The target was a nuclear transport factor 2 family protein from Pseudonocardiaceae.

Target sequence: MMDTDEKRTAAHEAAVREIYVAFGSGDEAGFLSHIADDVHWETDWEDNWAQHADGPPHFIPIEAKSGVPTFFEIMSGYTFHDLQLVDVIPGPEKVVAQVKLDYTLPSGGRYRDEQLHLWTFGPEGTVIALRHFMDTAKLLAANRGEDTTATSR

Starting binder: QRIPMYPGLPLRRLEKNPDDPRARRALEVAHAGAEDLDGTEPALDYAVRSPKLRERFEEFLRSQSESADPRQREIGRALLERLRARAR

Backbone model:
């Protein structure tokens, strides 16, 4: 018999996997169905250089679900070459998604990285917070137009 | 688990500016990487929501239906058929 924490953990993992599938297919409604009305999207993030003036446009802080469609609009300007959900490490409140991705930014720069995405779930089973963790130096260089996948480094 | 990325986000970009060469390029990149039609149904529903978006995506799929690459050609023809079926 599964206890409450085990049931929450399994449901959160399934939700996160569904989120990435919805993102990839452009299914905005399916994506938003997992998001709490009062979500904290990349907020409360002190000293994250990716959110500073020269940061990539998709790290805008969003304080409500109604703002999340703006994230979709921004990402539509990126050219994805690959997106892989390598692993999902779930818990009763937080889920870490290990993600490999490769895209060209609106600047023309190229960024290939392995990131960790921290999804936080509230008591209603929807996402109340999201943060990206990544190689900020590489991302900022790509946002300036560099091809950070070049072998000369 | 690879996440299917075609034709999702490039279609949203194409809708915003149907003549955007970067949207066309994004579709080309995603089409070239596609191995099957998994995950395409929501994007096809999205594509038919406006006549101009449908027209531009159909034009793209017609070009892919004549690709020298057999896989790109097959996928292009299958998606074109599905798009047209939704437009009826």
């Amino acid at each position: 018999m599964m206890d409450t924490d085990e049931k929450r953990t399994a449901a959160h993992e399934a939700a996160v996997r569904e989120i990435y599938v919805a993102f990839g297919s452009g299914d905005e409604a399916g994506f938003l169905s997992h998001i709490a009305d009062d979500v904290h999207w990349e907020t409360d993030w002190e000293d994250n250089w990716a959110q500073h003036a020269d940061g990539p446009p998709h790290f805008i802080p969003i304080e409500a679900k109604s703002g999340v469609p703006t994230f979709f609009e921004i990402m539509s300007g990126y050219t994805f070459h690959d997106l892989q959900l390598v692993d999902v490490i779930p818990g009763p409140e937080k889920v870490v998604a290990q993600v490999k991705l490769d895209y060209t930014l609106p600047s023309g720069g190229r960024y290939r990285d392995e990131q960790l995405h921290l999804w936080t779930f509230g008591p209603e089973g929807t996402v109340i917070a999201l943060r990206h963790f990544m190689d900020t130096a590489k991302l900022l260089a790509a946002n300036r137009g560099e091809d950070t996948t070049a072998t000369s480094r | 688990q690879r996440i299917p990325m075609y034709p999702g986000l490039p279609l949203r970009r194409l809708e915003k500016n149907p003549d955007d060469p970067r949207a066309r390029r994004a579709l080309e990149v995603a089409h070239a990487g596609a191995e099957d039609l998994d995950g395409t149904e929501p994007a096809l529903d999205y594509a038919v929501r406006s006549p101009k978006l449908r027209e531009r995506f159909e034009e793209f799929l017609r070009s892919q239906s004549e690709s020298a690459d057999p896989r790109q050609r097959e996928i292009g023809r299958a998606l074109l058929e599905r798009l047209r079926a939704r437009a009826r």

All structures and binding effects here were computed, not measured, and may be mistaken.

Trial 1 made the mutations L9S and R12M in the binder's first helix. Leu9 lay against the target's Phe23, Phe72, Met75 and Phe80, while Arg12 formed salt bridges with target Glu28 and Glu73. The predicted effect was negative, and the binder could not be placed reliably. Losing a hydrophobic anchor and a complementary charge together was the likely cause.

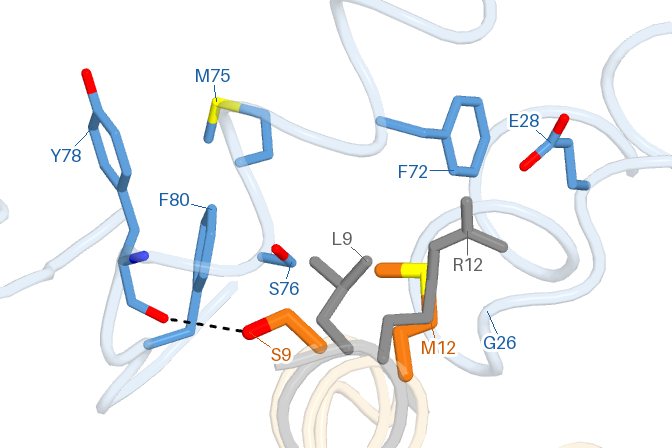
L9S and R12M, with old side chains gray, new ones orange, and target residues including Glu28, Phe72, Met75 and Phe80 blue. These views use one predicted model apiece and draw its polar contacts as dashes; the text counts only contacts that most of the models share.

Trial 2 combined Y6Q, at a loop residue grazing target Gly24, with R12K, at the arginine bridging the two target glutamates. The variant scored far below the parent. No dependable pose emerged; lysine may have lacked arginine's reach, or the lost tyrosine may have supported the loop.

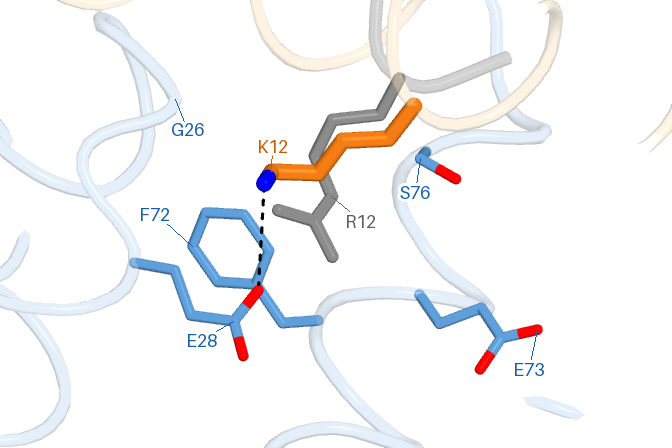
R12K near target Glu28, Phe72 and Glu73.

Trial 3 introduced A26N, V29Y and G39Q. In the binder's second helix, Ala26 and Val29 touched target Thr79, with Val29 also meeting His81; in the third, Gly39 skimmed target Ser25. Predicted binding was essentially unchanged, and the parent was kept. Asn26 hydrogen-bonded to target Tyr78 and Thr79, and Tyr29 to His81, while Gln39 found no lasting partner. The new bonds may only have repaid the cost of displacing water.

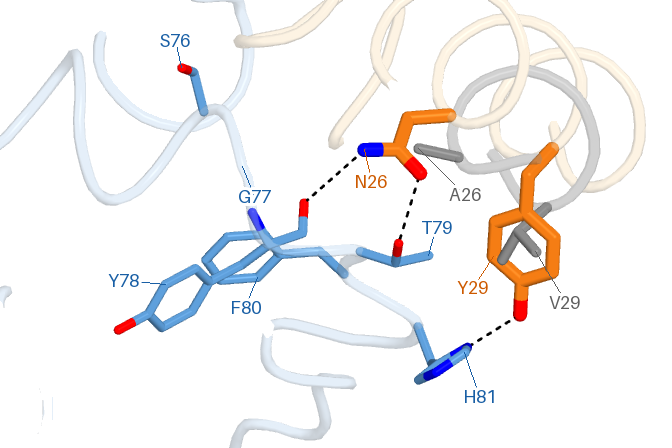
V29Y and A26N beside target Tyr78, Thr79 and His81.

Trial 4 paired V29A, shortening the valine on target Thr79 and His81, with A43S, at a third-helix alanine just reaching target Ser25. The pair was predicted to boost binding, and this variant became the parent. Ser43 rested against Ser25 and hydrogen-bonded to its backbone, while binder Arg13, Lys16 and Arg22 found new salt bridges. These gains plausibly outweighed the contacts lost at Ala29, though neither mutation was tested alone.

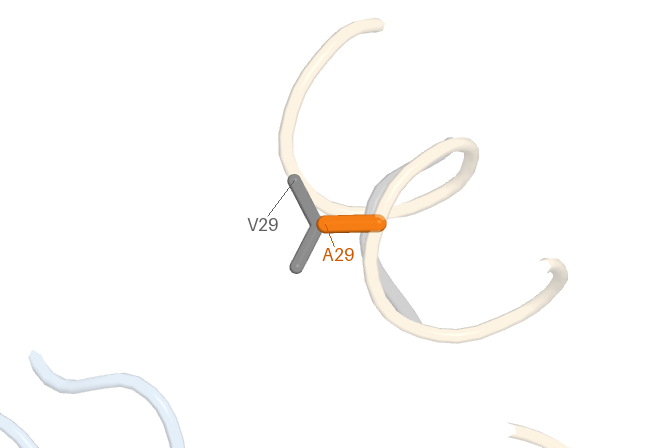
V29A, with the old binder overlaid on the new pose and no target residue near enough to draw.

Trial 5 tested Q1M, A29V and G33Q. Binder Gln1 hydrogen-bonded to target Arg17 and, backbone to backbone, to Leu85; Ala29 and Gly33 had no stable contacts. The variant was expected to be a weaker binder. Val29 regained target Thr79 and Gln33 brushed Phe80 and His81, but Met1 kept only the backbone bond. Losing the Arg17 bond and two first-helix salt bridges may have cost more than was gained.

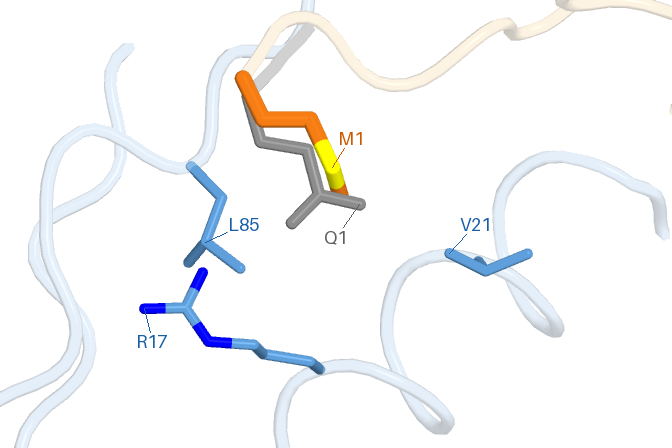
Q1M near target Arg17, Val21 and Leu85.

Trial 6 applied only A29V and G33Q, at those same unengaged second-helix positions. It scored below the parent, so the previous decline did not require Q1M. Val29 met target Thr79, but Gln33 hardly reached His81, and binder Arg12 and Arg13 lost their salt bridges to target Glu73, probably a poor exchange.

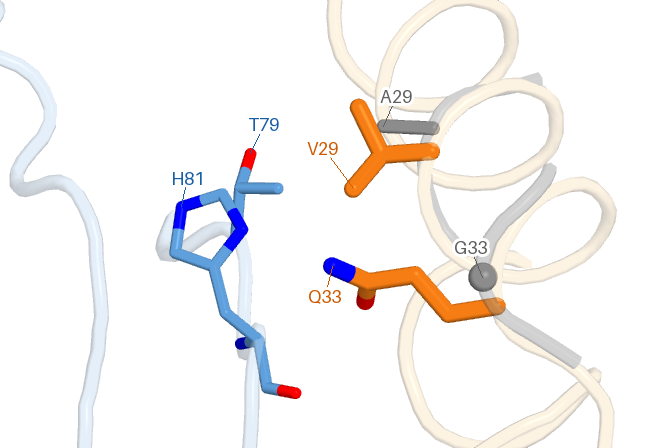
A29V and G33Q by target Thr79 and His81, with the old binder overlaid on the new pose.

Trial 7 joined Q1M, at the glutamine bonded to target Arg17 and Leu85, with A34V, at a loop alanine without a regular target partner. These mutations were predicted to diminish binding. Val34 stayed unengaged, and the Arg17 bond disappeared along with salt bridges from binder Lys16 and Arg22, which could account for the decline.

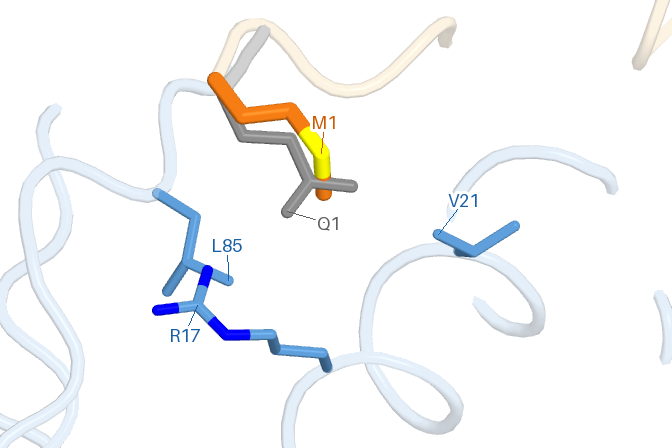
Q1M alongside target Arg17, Val21 and Leu85.

Trial 8 combined Q1M with A29V, changing the partner of target Arg17 and the contact-free alanine of the second helix. The predicted effect was negative. Val29 reached both target Thr79 and His81, but the Arg17 bond and several salt bridges were lost. Added packing apparently did not replace these polar contacts.

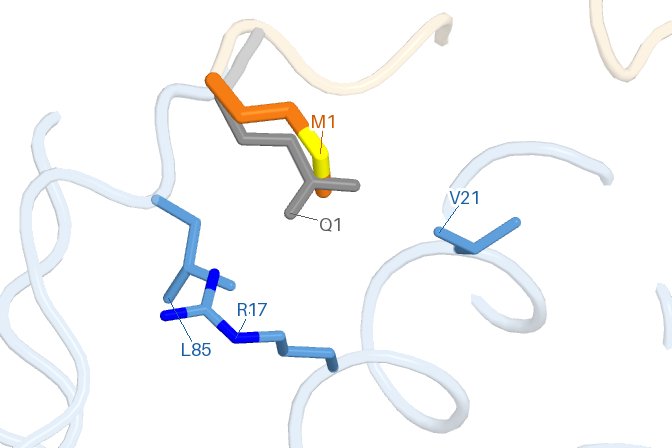
Q1M with target Arg17, Val21 and Leu85.

Trial 9 made R2E, L11R and R49P. Binder Arg2 and Arg49 paired with target Asp82 and Asp27, respectively, and Leu11 lightly touched target Ser25. The variant was expected to be a much weaker binder, and its placement was uncertain. Glutamate could repel Asp82, while proline would remove a salt bridge and could distort the third helix.

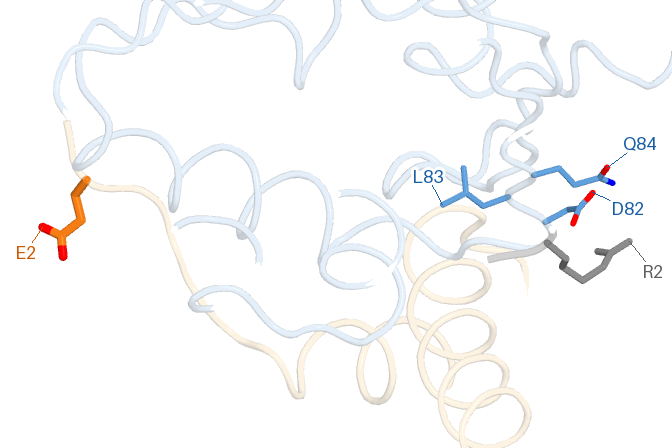
R2E near target Asp82, Leu83 and Gln84, with the variant overlaid on the parent's pose.

Trial 10 tried L9F and L11E. Leu9 sat among target Phe23, Phe72, Met75, Ser76 and Phe80, with Leu11 at the edge of Ser25. This design scored far below the parent and lacked a convincing pose. Phenylalanine may have been too bulky for the hydrophobic patch, although the new charge could also have been responsible.

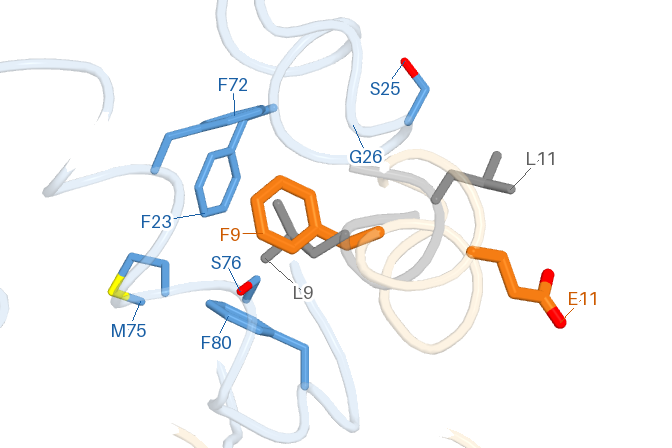
L9F and L11E among target Phe23, Ser25, Phe72, Met75 and Phe80.

Trial 11 introduced K16R and R22M, where Lys16 formed a salt bridge with target Glu28 and Arg22 one with Glu73. The predicted effect was strongly negative. Arg16 switched to Glu73, and Met22 only grazed target Gly77. Trading two charge pairs for one probably hurt.

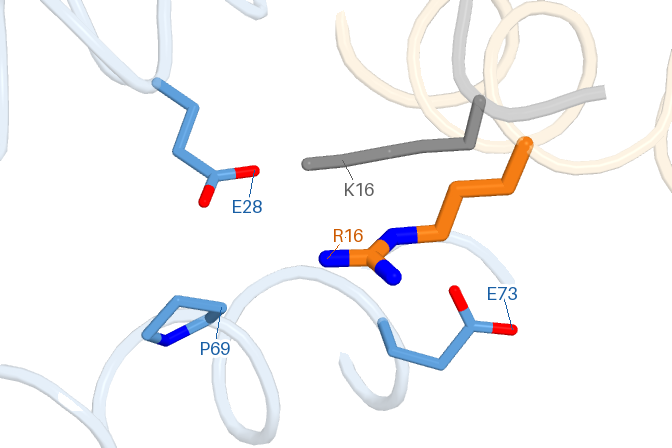
K16R near target Glu28, Pro69 and Glu73.

Trial 12 brought together A29V, G33Q and A34V, at three positions lacking persistent target contacts. The combination was predicted to boost binding greatly, and it became the parent. Val29 lay against target Thr79 and His81, Gln33 hydrogen-bonded to the backbone of target Phe80, and binder Tyr6 gained a backbone bond to target Gly24. Val34 made no consistent contact, yet it was the only difference from trial 6. It may have shaped the loop so that Gln33 could reach its partner, which would also explain why it brought no evident benefit in trial 7, where Gln33 was absent. A mutation's value can depend on its neighbors.

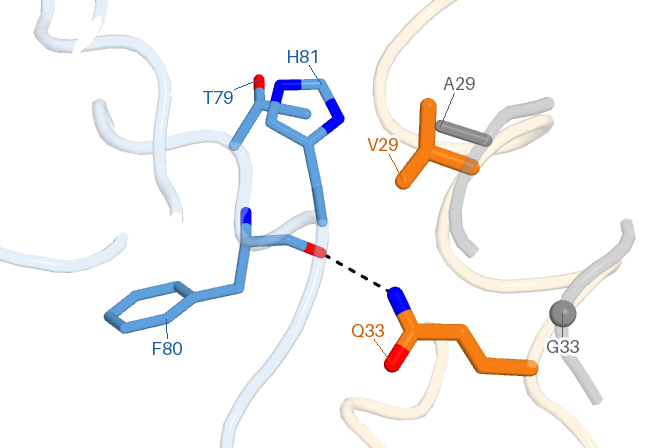
A29V and G33Q by target Thr79, Phe80 and His81, with the old binder overlaid on the new pose.

Trial 13 tested I3V, P4K and R13A. Ile3 nestled against target Tyr20, Val21 and Leu83, Pro4 skimmed target Gly24 and Ser25, and Arg13 touched target Ser76 and hydrogen-bonded to Gly77 and Thr79. A much weaker binder was expected. Val3 no longer reached Val21, Lys4 remained peripheral, and Ala13 kept only Ser76. The shorter side chains likely gave up useful packing and hydrogen bonds, and removing proline may have loosened the loop.

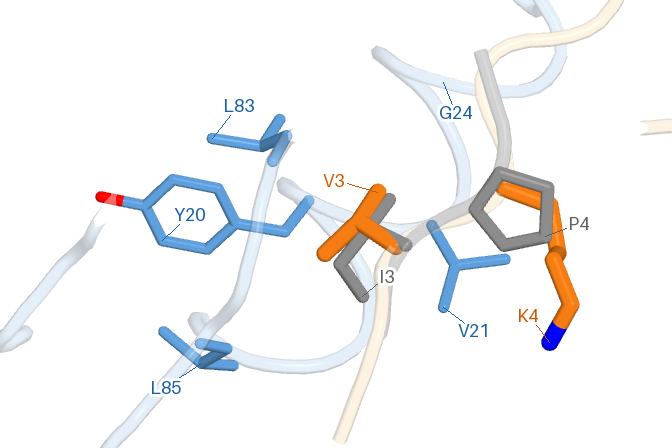
I3V and P4K near target Tyr20, Val21, Gly24 and Leu83.

Trial 14 made K16R and Q33S. In this parent Lys16 paired with target Glu73, and Gln33 bonded to the backbone of target Phe80. The mutations were predicted to diminish binding sharply. Arg16 kept the salt bridge, but Ser33 merely brushed target His81. Serine was probably too short for the backbone bond, though K16R, shared with trial 11, may have contributed.

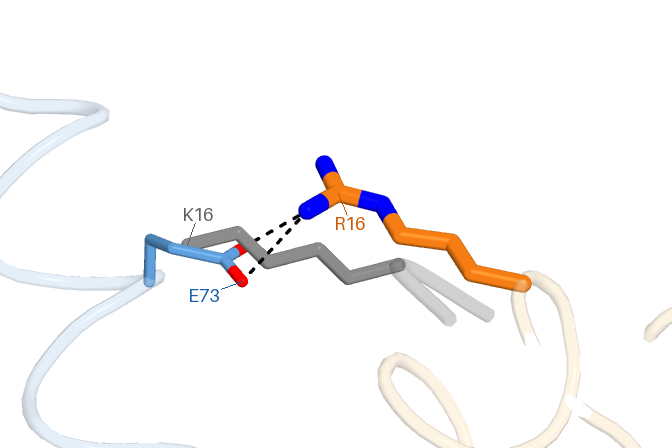
K16R by target Glu73, with the old binder overlaid on the new pose.

Trial 15 placed R13T and K16V in the first helix, where Arg13 engaged target Ser76, Gly77 and Thr79, and Lys16 engaged Glu73. The variant scored far below the parent, with no trustworthy pose. Both replacements were short, uncharged and beta-branched, so they may have sacrificed polar contacts and helix stability together.

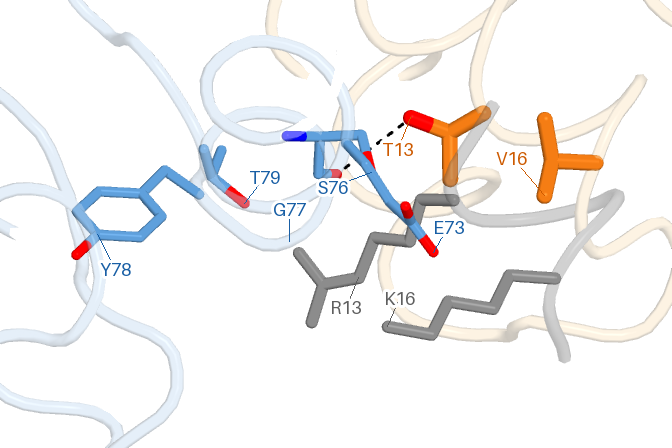
R13T and K16V near target Glu73, Ser76, Gly77 and Thr79.

Trial 16 altered the N-terminal loop with I3Y and M5K. Ile3 contacted target Tyr20, Val21 and Leu83, and Met5 lay among target Phe23, Gly24, Phe80 and Leu83. The predicted effect was large and negative, and the binding pose was unresolved. Tyrosine may have crowded its site, while lysine would have brought a charge into hydrophobic surroundings.

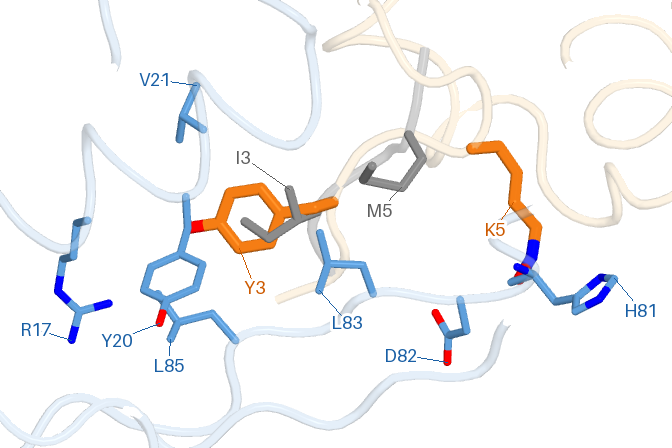
I3Y and M5K near target Tyr20, Val21, Leu83 and Leu85.

Trial 17 combined M5Y, at the methionine in that hydrophobic site, with V29N, at the valine on target Thr79 and His81. The variant was expected to be a far weaker binder, and no reliable contacts were available to explain why. A rigid tyrosine may not have fitted where flexible methionine did, but the effect of asparagine could not be separated.

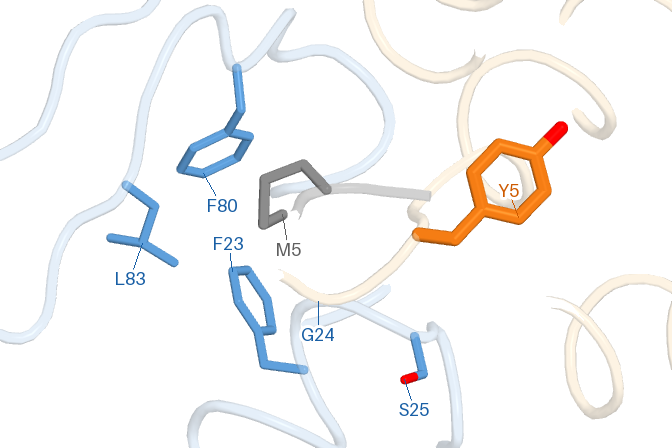
M5Y among target Phe23, Gly24, Phe80 and Leu83, with the variant overlaid on the parent's pose.

The best design came from trial 12 and was expected to be a far stronger binder than the start. It carried G33Q, A34V and A43S, with position 29 restored to valine.

Final binder: QRIPMYPGLPLRRLEKNPDDPRARRALEVAHAQVEDLDGTEPSLDYAVRSPKLRERFEEFLRSQSESADPRQREIGRALLERLRARAR

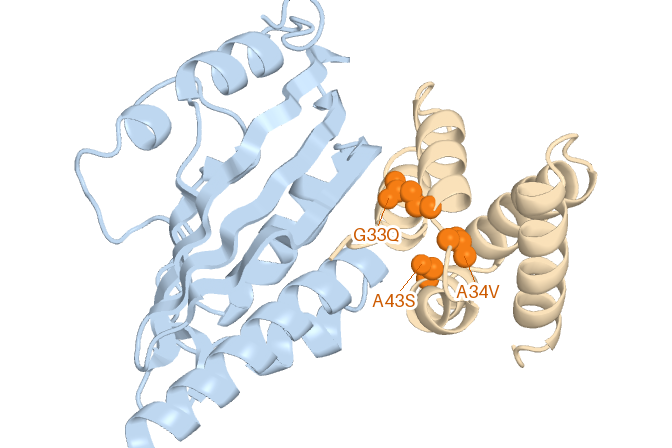
The final complex, with the target pale blue, the binder pale orange, and side chains that differ from the start as orange spheres.

Overall, the predictions favored a binder whose N-terminal loop made backbone hydrogen bonds to target Gly24, Leu83 and Leu85, with a polar Gln1 reaching target Arg17. Medium-sized nonpolar side chains at binder Ile3, Met5 and Leu9 covered the target's Tyr20, Phe23, Phe80 and Leu83. Long, positive side chains suited the neighboring surface: Arg12 for target Glu28, Lys16 for Glu73, and Arg13 for Gly77 and Thr79. Binder Val29, Gln33 and Val34 were favored as a set, in a design already carrying Ser43.

The predictions disfavored variants that put aromatic, polar or charged residues at the binder's nonpolar anchors, shortened its hydrogen-bonding side chains, or removed positive charges facing target acids. Even swaps between lysine and arginine appeared only in lower-scoring designs. Because these mutations came in groups, each warning is firmer for the combination than for any single residue.